Student: An arginine sits beside a phenylalanine on a helix of my target, an AraC-type DNA-binding protein from Fodinibius, offering charge next to a hydrophobic surface.

The target is: MNKQRQLASIGEALSILQDEVCHIITVQYWAQAVGYECSKKFSNVFRNEFGKRPQPVLISFRTRKAIALVRKSNLSNYEIAQKLKLRNEKGLYQFVKEQTGHSPTAIQNMVASDYQRLQKRLCNKISE

The starting nanobody is: EVQLVESGGGLVQAGGSLRLSCVASGITSNIDIMAWYRQPPGNERDWVATIFDDITFYADSVKGRFTVSRDNAKNTLYLQMNSLEPEDTATYYCWDFDADIWGQGTLVTVSS

Backbone model:
Amino acid sequence: MNKQRQLASIGEALSILQDEVCHIITVQYWAQAVGYECSKKFSNVFRNEFGKRPQPVLISFRTRKAIALVRKSNLSNYEIAQKLKLRNEKGLYQFVKEQTGHSPTAIQNMVASDYQRLQKRLCNKISE
Amino acid sequence: EVQLVESGGGLVQAGGSLRLSCVASGITSNIDIMAWYRQPPGNERDWVATIFDDITFYADSVKGRFTVSRDNAKNTLYLQMNSLEPEDTATYYCWDFDADIWGQGTLVTVSS
Repeated sequence: MNKQRQLASIGEALSILQDEVCHIITVQYWAQAVGYECSKKFSNVFRNEFGKRPQPVLISFRTRKAIALVRKSNLSNYEIAQKLKLRNEKGLYQFVKEQTGHSPTAIQNMVASDYQRLQKRLCNKISE
Repeated sequence: EVQLVESGGGLVQAGGSLRLSCVASGITSNIDIMAWYRQPPGNERDWVATIFDDITFYADSVKGRFTVSRDNAKNTLYLQMNSLEPEDTATYYCWDFDADIWGQGTLVTVSS
């Protein structure tokens, strides 16, 4: 019998996201993975502990995983979309373009210094 | 190619301190999301701490005793470990989120 109701285990939230970034697509899924029944309660506890809302953190991790896969994997855009639980290649395009301002093709072809600046900008987006 | 090399492990008495280093090579400014994990002998690897830009997160078991920091000029992540306990005995690994790579680890042994 296993009840993973980790209402007080907020300290593991980030490690769980790090390990499961491709599968945790919403704050609700993140809350459930940590053991919270209610995403609102998870979000409140997360914010009290870390001073950040969970949604911007989640999006930053997913965005960074997406651009890393686009840039360095042998996967097609279709396969990357499937891995990240995005609807299709168009979904990947829309997600990457919205979050970074660049298409997947632009990211793939970006010179290293510009790519590094992009990565830094994505971290800064979670500053409140 | 990206490589991570940990160092600074060793034997220390309970209550003592140790500072681990993780040097990233082959990557410029990609230490923005990095973590420390540890694997106690005969056990699963456990998360210890993460640095995410200027934000740091710690496992409950090390909060208040361990501090992660980074020196971007040296592409080096640090783990300062204070008030060490025998339960902290493990091989410590650094991990880079963007590249999804691990170092080879550095052994920390805390004697009672």

Tutor: The structures and binding effects here are computed, not measured, and could be mistaken. That arginine is target Arg64, next to Phe61. Numbering is sequential along each chain, with no antibody scheme. Edits are always in the binder, and each candidate is compared with the reference, the best design so far.

Student: How does binding shift, if at all, with Tyr58→Ile and Asp98→Glu?

Tutor: It is predicted to stay about level. Tyr58 only grazes target Gly11, and isoleucine finds no steady partner. Asp98, in CDR3, forms a salt bridge with target Arg64 and a hydrogen bond to Gln119. The longer glutamate loses the bridge but keeps Gln119 and reaches Ala68 and Tyr115, perhaps compensating. The start remains the reference.

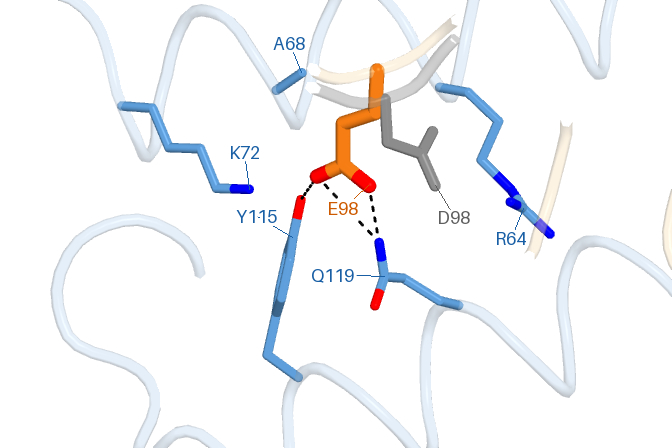
Asp98→Glu near target Arg64, Tyr115 and Gln119, with the old side chain gray, the new orange and target residues blue. Dashes in these pictures mark polar contacts in a single prediction; the discussion ignores those that don't recur across predictions.

Student: Do Phe57→Leu and Asp98→Leu improve binding?

Tutor: No, predicted binding is far worse. In CDR2, Leu57 still lies against target Leu14 and Phe50. Leu98 touches target Arg64 and Ala68 but cannot form the salt bridge or hydrogen bond. That loss is a plausible cause, though the edits aren't separated.

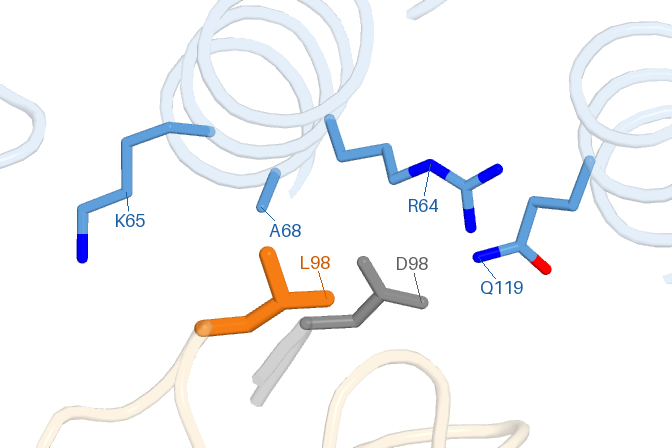
Asp98→Leu with target Arg64, Ala68 and Gln119.

Student: If I introduce Thr28→Asn, does binding go down?

Tutor: No, it is expected to hold steady. Thr28, in CDR1, brushes target Gln116, and asparagine stays similarly peripheral. Binder Ser29 and Asn30 gain hydrogen bonds to target Gln116 and Gln119, without enough benefit to replace the reference.

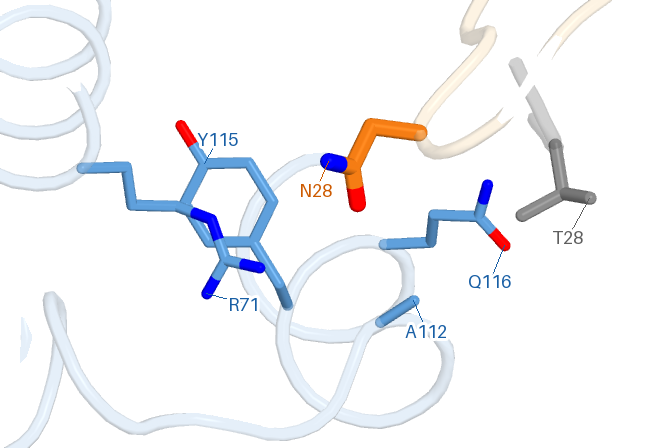
Thr28→Asn near target Tyr115 and Gln116, with the old binder laid onto the new pose.

Student: What shift comes with Thr50→Ser and Asp53→Gly?

Tutor: Predicted binding shifts upward, making this the reference. Both sit in CDR2. Ser50 keeps the hydrogen bond to target Gln18 but loses threonine's packing against Leu14 and Gln18. Gly53 gives up a salt bridge with target Lys120. Elsewhere, binder Asn30 bonds to target Gln119 and binder Phe52 meets target Ser60. Smaller residues may let the loop settle, but the contacts don't clearly explain the gain.

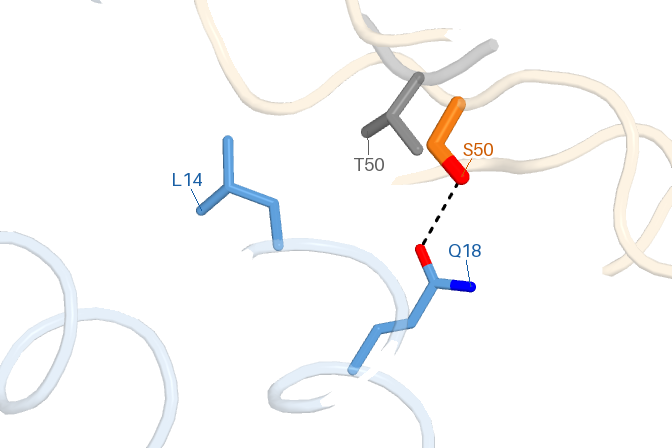
Thr50→Ser with target Leu14 and Gln18.

Student: Is binding better with Ser50→Asp and Asp98→Ser?

Tutor: No, it is predicted to be far worse, and the complex can't be placed reliably. The reference uses these positions to hold target Gln18 and Arg64. Adding a charge at one and removing it at the other could both hurt, but there are no trustworthy new contacts to read.

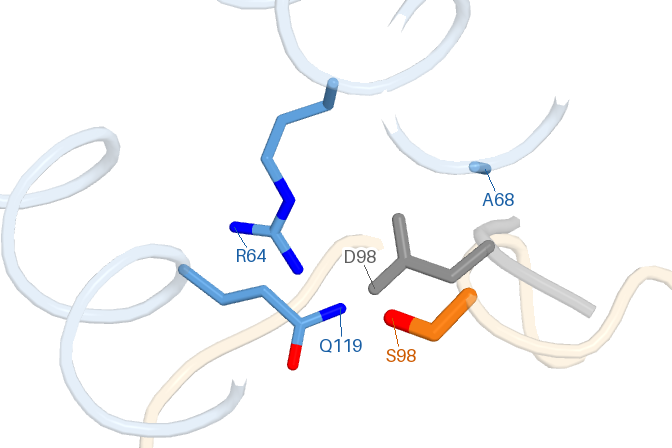
Asp98→Ser near target Arg64 and Gln119, with the variant laid onto the earlier design's pose.

Student: Does binding drop with Ser50→Asn and Asp98→Ile?

Tutor: Yes, the computed drop is large. Asn50 still hydrogen-bonds to target Gln18. Ile98 merely skims target Arg64 and Gln119, and binder Phe97 loses Arg64 too. Every candidate so far without an acid at 98 fares badly, suggesting the charge matters, although each carries another edit.

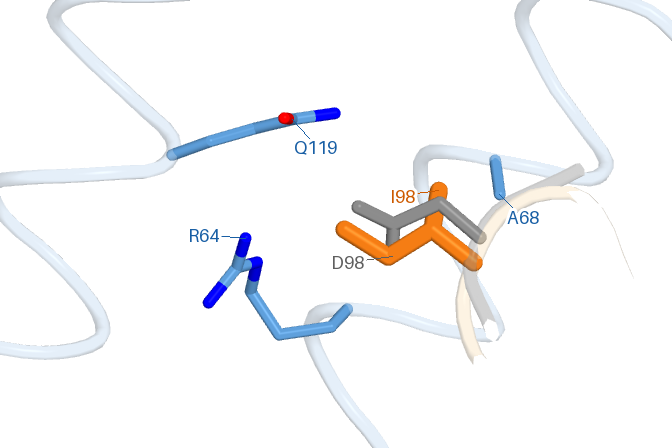
Asp98→Ile with target Arg64, Ala68 and Gln119.

Student: Which way does binding move with Thr28→Asn and Phe97→Gln?

Tutor: Sharply downward, in the prediction. Phe97, in CDR3, nestles among target Gln18, Val21, Phe61, Arg64 and Lys65. Glutamine keeps only Phe61, and binder hydrogen bonds to target Gln18, Asp19 and Gln119 disappear. Asn28 remains peripheral and made little difference alone, so losing the ring is the likely cause.

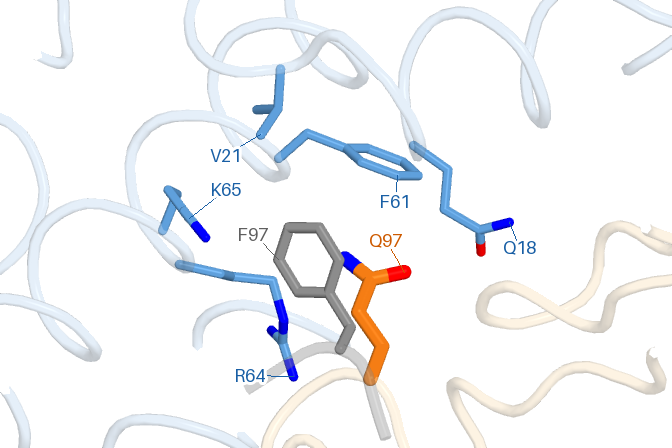
Phe97→Gln with target Val21, Phe61, Arg64 and Lys65.

Student: Do Asn30→Leu and Phe52→His help?

Tutor: No, modelled binding is worse. Leu30 cannot keep asparagine's hydrogen bond to target Gln119. In CDR2, the more polar His52 retains target Phe61 but trades Ser60 and Ile126 for Leu14 and a hydrogen bond to Gln18. Either edit could be responsible.

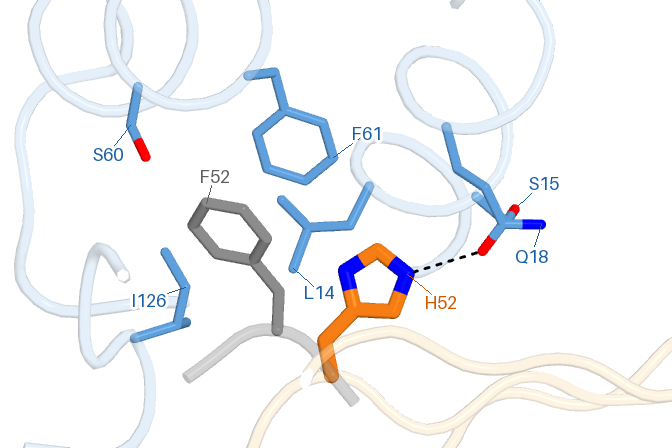
Phe52→His with target Leu14, Gln18, Phe61 and Ile126.

Student: Do I lose binding with Ile33→Val and Ala99→Asp?

Tutor: No, predicted binding goes up, and this becomes the reference. Val33, in CDR1, stays against target Arg64 while releasing Cys123. Ala99, in CDR3, hardly reaches target Lys72, whereas aspartate forms a salt bridge with it. Another acid facing this basic stretch is an attractive explanation, but valine may contribute.

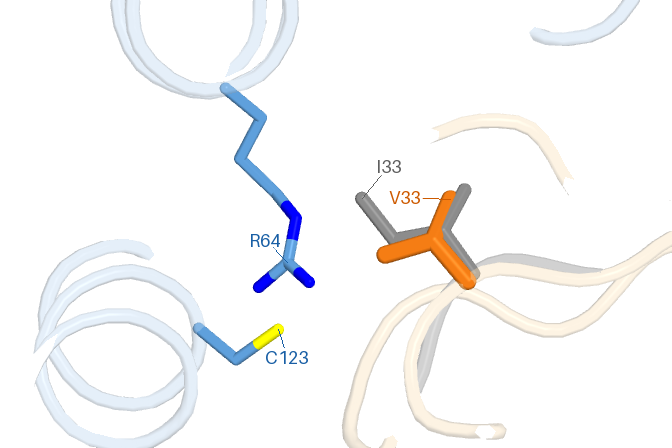
Ile33→Val with target Arg64 and Cys123.

Student: How does binding respond to Phe52→Asn and Phe97→Met?

Tutor: It is predicted to fall steeply, with no dependable docking arrangement. In the reference both rings touch target Phe61, with Phe52 also covering Cys123 and Ile126, and Phe97 covering Val21. A small amide and a flexible thioether probably can't replace those broad surfaces together.

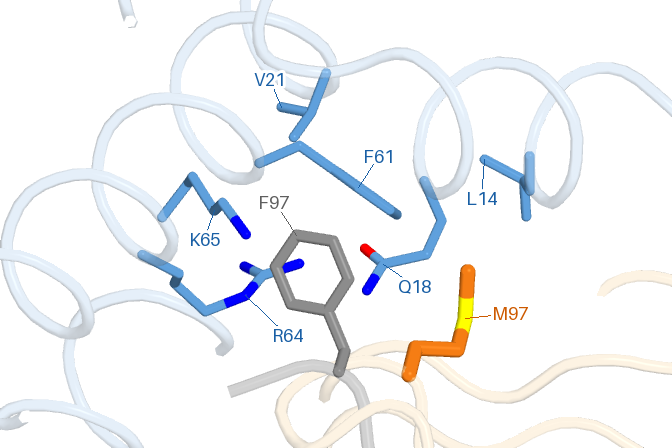
Phe97→Met with target Val21, Phe61 and Arg64.

Student: Do Ser29→Asn and Gly53→Phe strengthen binding?

Tutor: No, expected binding stays about the same. Position 29 loses its backbone hydrogen bond to target Gln116, and binder Thr28 picks one up. Phe53 rests against target Cys123 and Ile126, while binder Phe52 loses Cys123. Contacts seem mostly to change hands, and the reference stands.

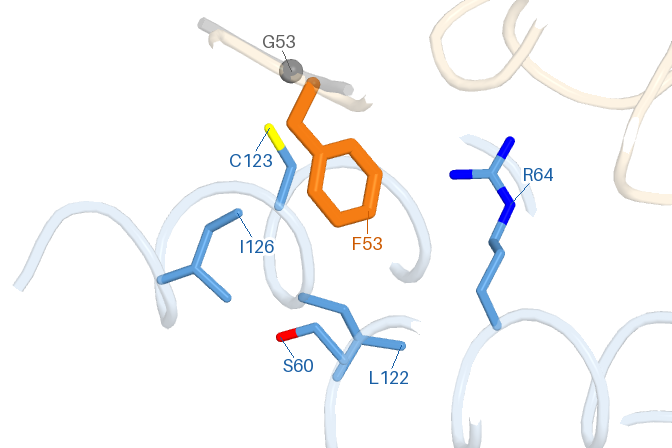
Gly53→Phe with target Cys123 and Ile126.

Student: If I make Phe52→Tyr and Asp98→Glu, does binding go down?

Tutor: Yes, the prediction is lower. Tyr52 keeps the ring's packing and adds hydrogen bonds to target Ser60 and the Phe61 backbone. Glu98 retains its links to target Arg64 and Gln119, but binder Phe97 loses Arg64. The longer acid may disturb its neighbour, though this pair can't establish that.

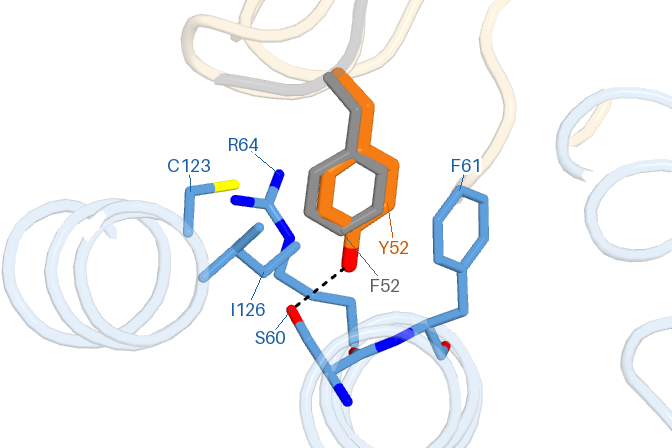
Phe52→Tyr with target Ser60, Phe61, Cys123 and Ile126.

Student: How does binding shift with Phe52→Val and Phe57→Gln?

Tutor: Far downward, as modelled. Val52 reaches target Leu14, Phe61 and Ile126 but loses Ser60 and Cys123. Gln57 stays by target Leu14 and bonds to the backbone there, while binder hydrogen bonds to target Gln18 and Gln119 are lost. New polar contacts apparently don't repay removing both rings.

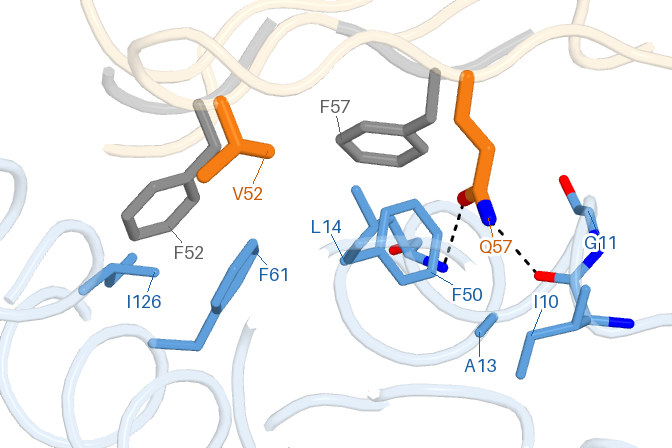
Phe57→Gln and Phe52→Val with target Leu14, Phe50, Phe61 and Ile126.

Student: Do Asp32→Tyr and Asp98→Glu make it bind better?

Tutor: No, it is predicted to bind worse. In CDR1, Tyr32 turns glancing contacts into packing against target Gln119, Lys120 and Cys123, but removes an acid near Arg64, and binder Asn30 loses its hydrogen bond. Glu98 keeps the salt bridge, yet binder Phe97 again loses target Arg64. Both edits are suspects.

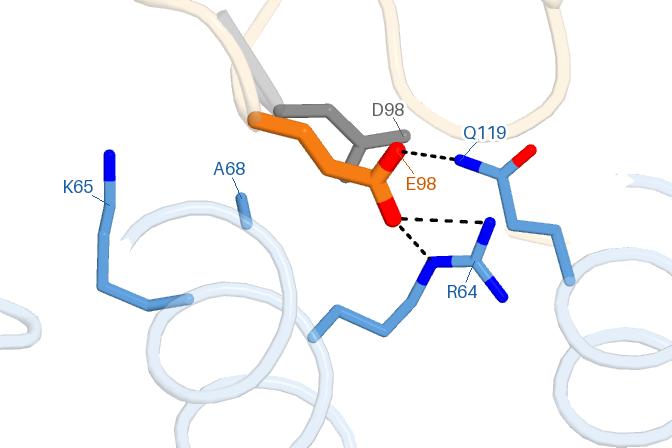
Asp98→Glu with target Arg64, Ala68 and Gln119.

Student: Does binding fall with Phe52→Tyr and Asp54→Glu?

Tutor: No, computed binding holds steady, and the reference stays. Tyr52 hydrogen-bonds to target Ser60 while still covering Phe61, Cys123 and Ile126. Its CDR2 neighbour Glu54 loses aspartate's hydrogen bond to target Ser127. The effects may cancel, or both may be small.

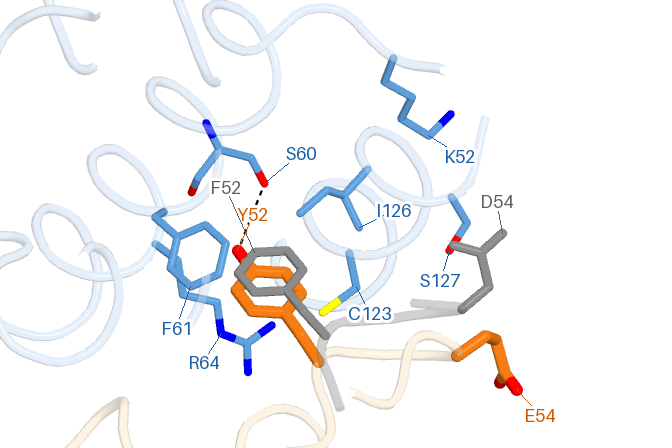
Phe52→Tyr and Asp54→Glu with target Ser60, Phe61 and Ser127.

Student: What happens to binding with Phe52→Tyr and Gly53→Ile?

Tutor: It shifts downward in the prediction. Ile53 contacts target Cys123 and Ile126, while Tyr52 bonds to target Ser60 and the Phe61 backbone but loses Cys123. Phenylalanine was tolerated at 53, so bulk alone is a poor explanation. Isoleucine's branch near the backbone may strain this loop.

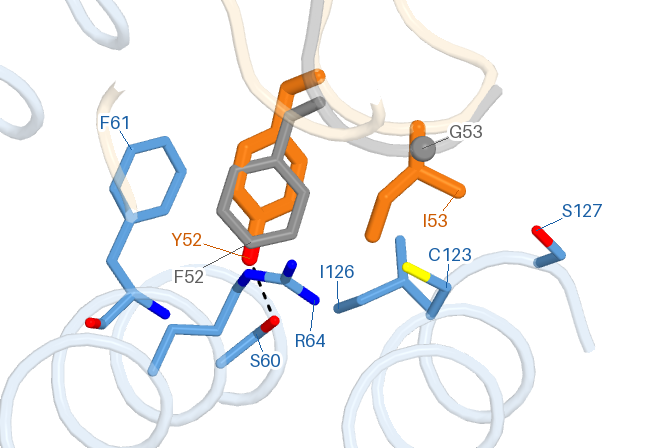
Phe52→Tyr and Gly53→Ile with target Ser60, Cys123 and Ile126.

Student: Do Ser29→Phe and Phe97→Val raise binding?

Tutor: No, expected binding is worse. Phe29 preserves the backbone hydrogen bond to target Gln116. Val97 touches only target Gln18, abandoning Val21, Phe61, Arg64 and Lys65. Although hydrophobic, valine is probably too short to fill the ring's place.

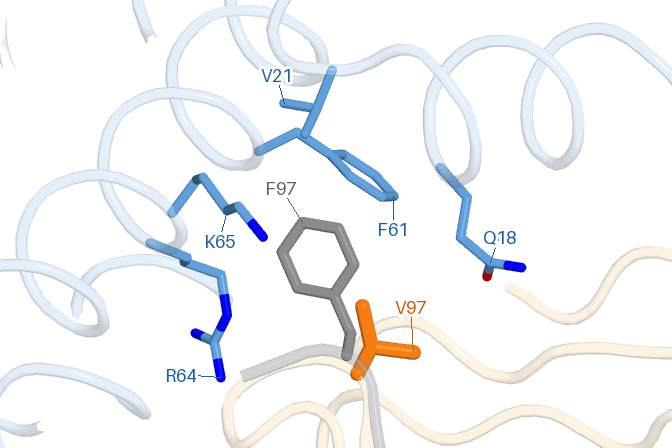
Phe97→Val with target Gln18, Val21 and Phe61.

Student: If I introduce Phe52→Tyr alone, does binding go down?

Tutor: No, it is predicted to hold steady, leaving the reference unchanged. The ring still covers target Phe61, Cys123 and Ile126, and hydrogen bonds to Ser60 bring no evident gain, perhaps because they only replace bonds to water. This points to Glu98 and Ile53, alone or combined with tyrosine, in the earlier losses.

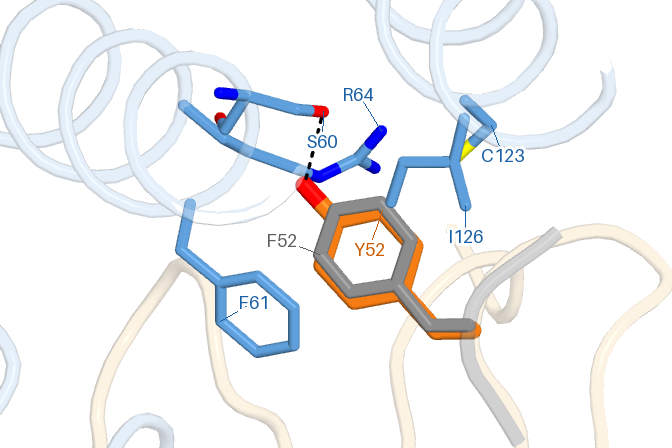
Phe52→Tyr with target Ser60, Phe61 and Ile126.

Student: How does binding shift with Ser50→Thr?

Tutor: Upward, by prediction, so this becomes the reference. Threonine keeps the hydrogen bond to target Gln18, and its methyl group adds packing there. Binder Trp47 and Phe57 gain contact with target Leu14 and Phe50, respectively, suggesting a snugger fit. Since this restores the starting residue, the earlier gain probably came from Gly53.

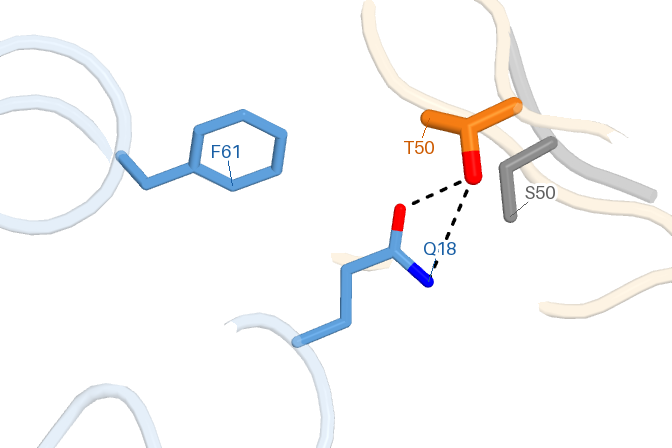
Ser50→Thr with target Gln18 and Phe61.

Student: Which design is best overall?

Tutor: That one, carrying Ile33→Val, Asp53→Gly and Ala99→Asp. It is predicted to bind far better than the start, with a confidently modelled interface.

Its sequence is: EVQLVESGGGLVQAGGSLRLSCVASGITSNIDVMAWYRQPPGNERDWVATIFGDITFYADSVKGRFTVSRDNAKNTLYLQMNSLEPEDTATYYCWDFDDDIWGQGTLVTVSS

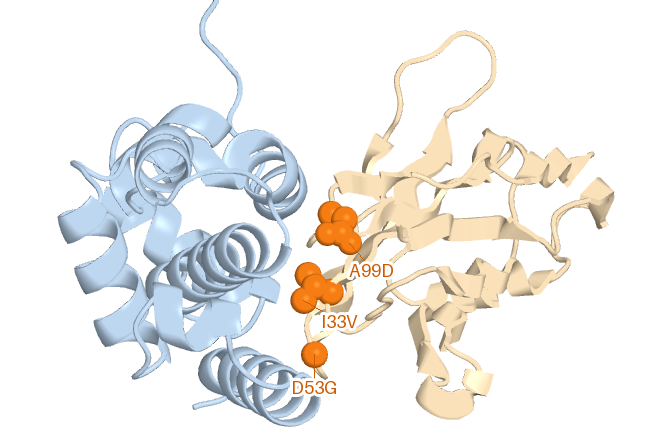
The final complex, with the target pale blue, the binder pale orange and side chains that differ from the start as orange spheres.

Student: So what does this target want from a binder?

Tutor: The predictions favor aromatic rings around target Phe61: phenylalanine at binder 97, reaching Val21 and Lys65, and phenylalanine or tyrosine at 52, reaching Cys123 and Ile126. Binder Phe57 covers target Leu14 and Phe50, though its role is never isolated.

They also favor acids facing the basic helix, with binder Asp98 and Asp32 at target Arg64, and Asp99 at Lys72. Binder Thr50 suits target Gln18 by combining a hydroxyl with packing, and binder Asn30 hydrogen-bonds to target Gln119. The best design has compact residues at 33 and 53.

On these predictions, avoid smaller or nonaromatic replacements at 52 and 97, and avoid removing the charge at 98, where even glutamate offers no gain. Extra contacts count for little when they displace the rings or acids from their partners.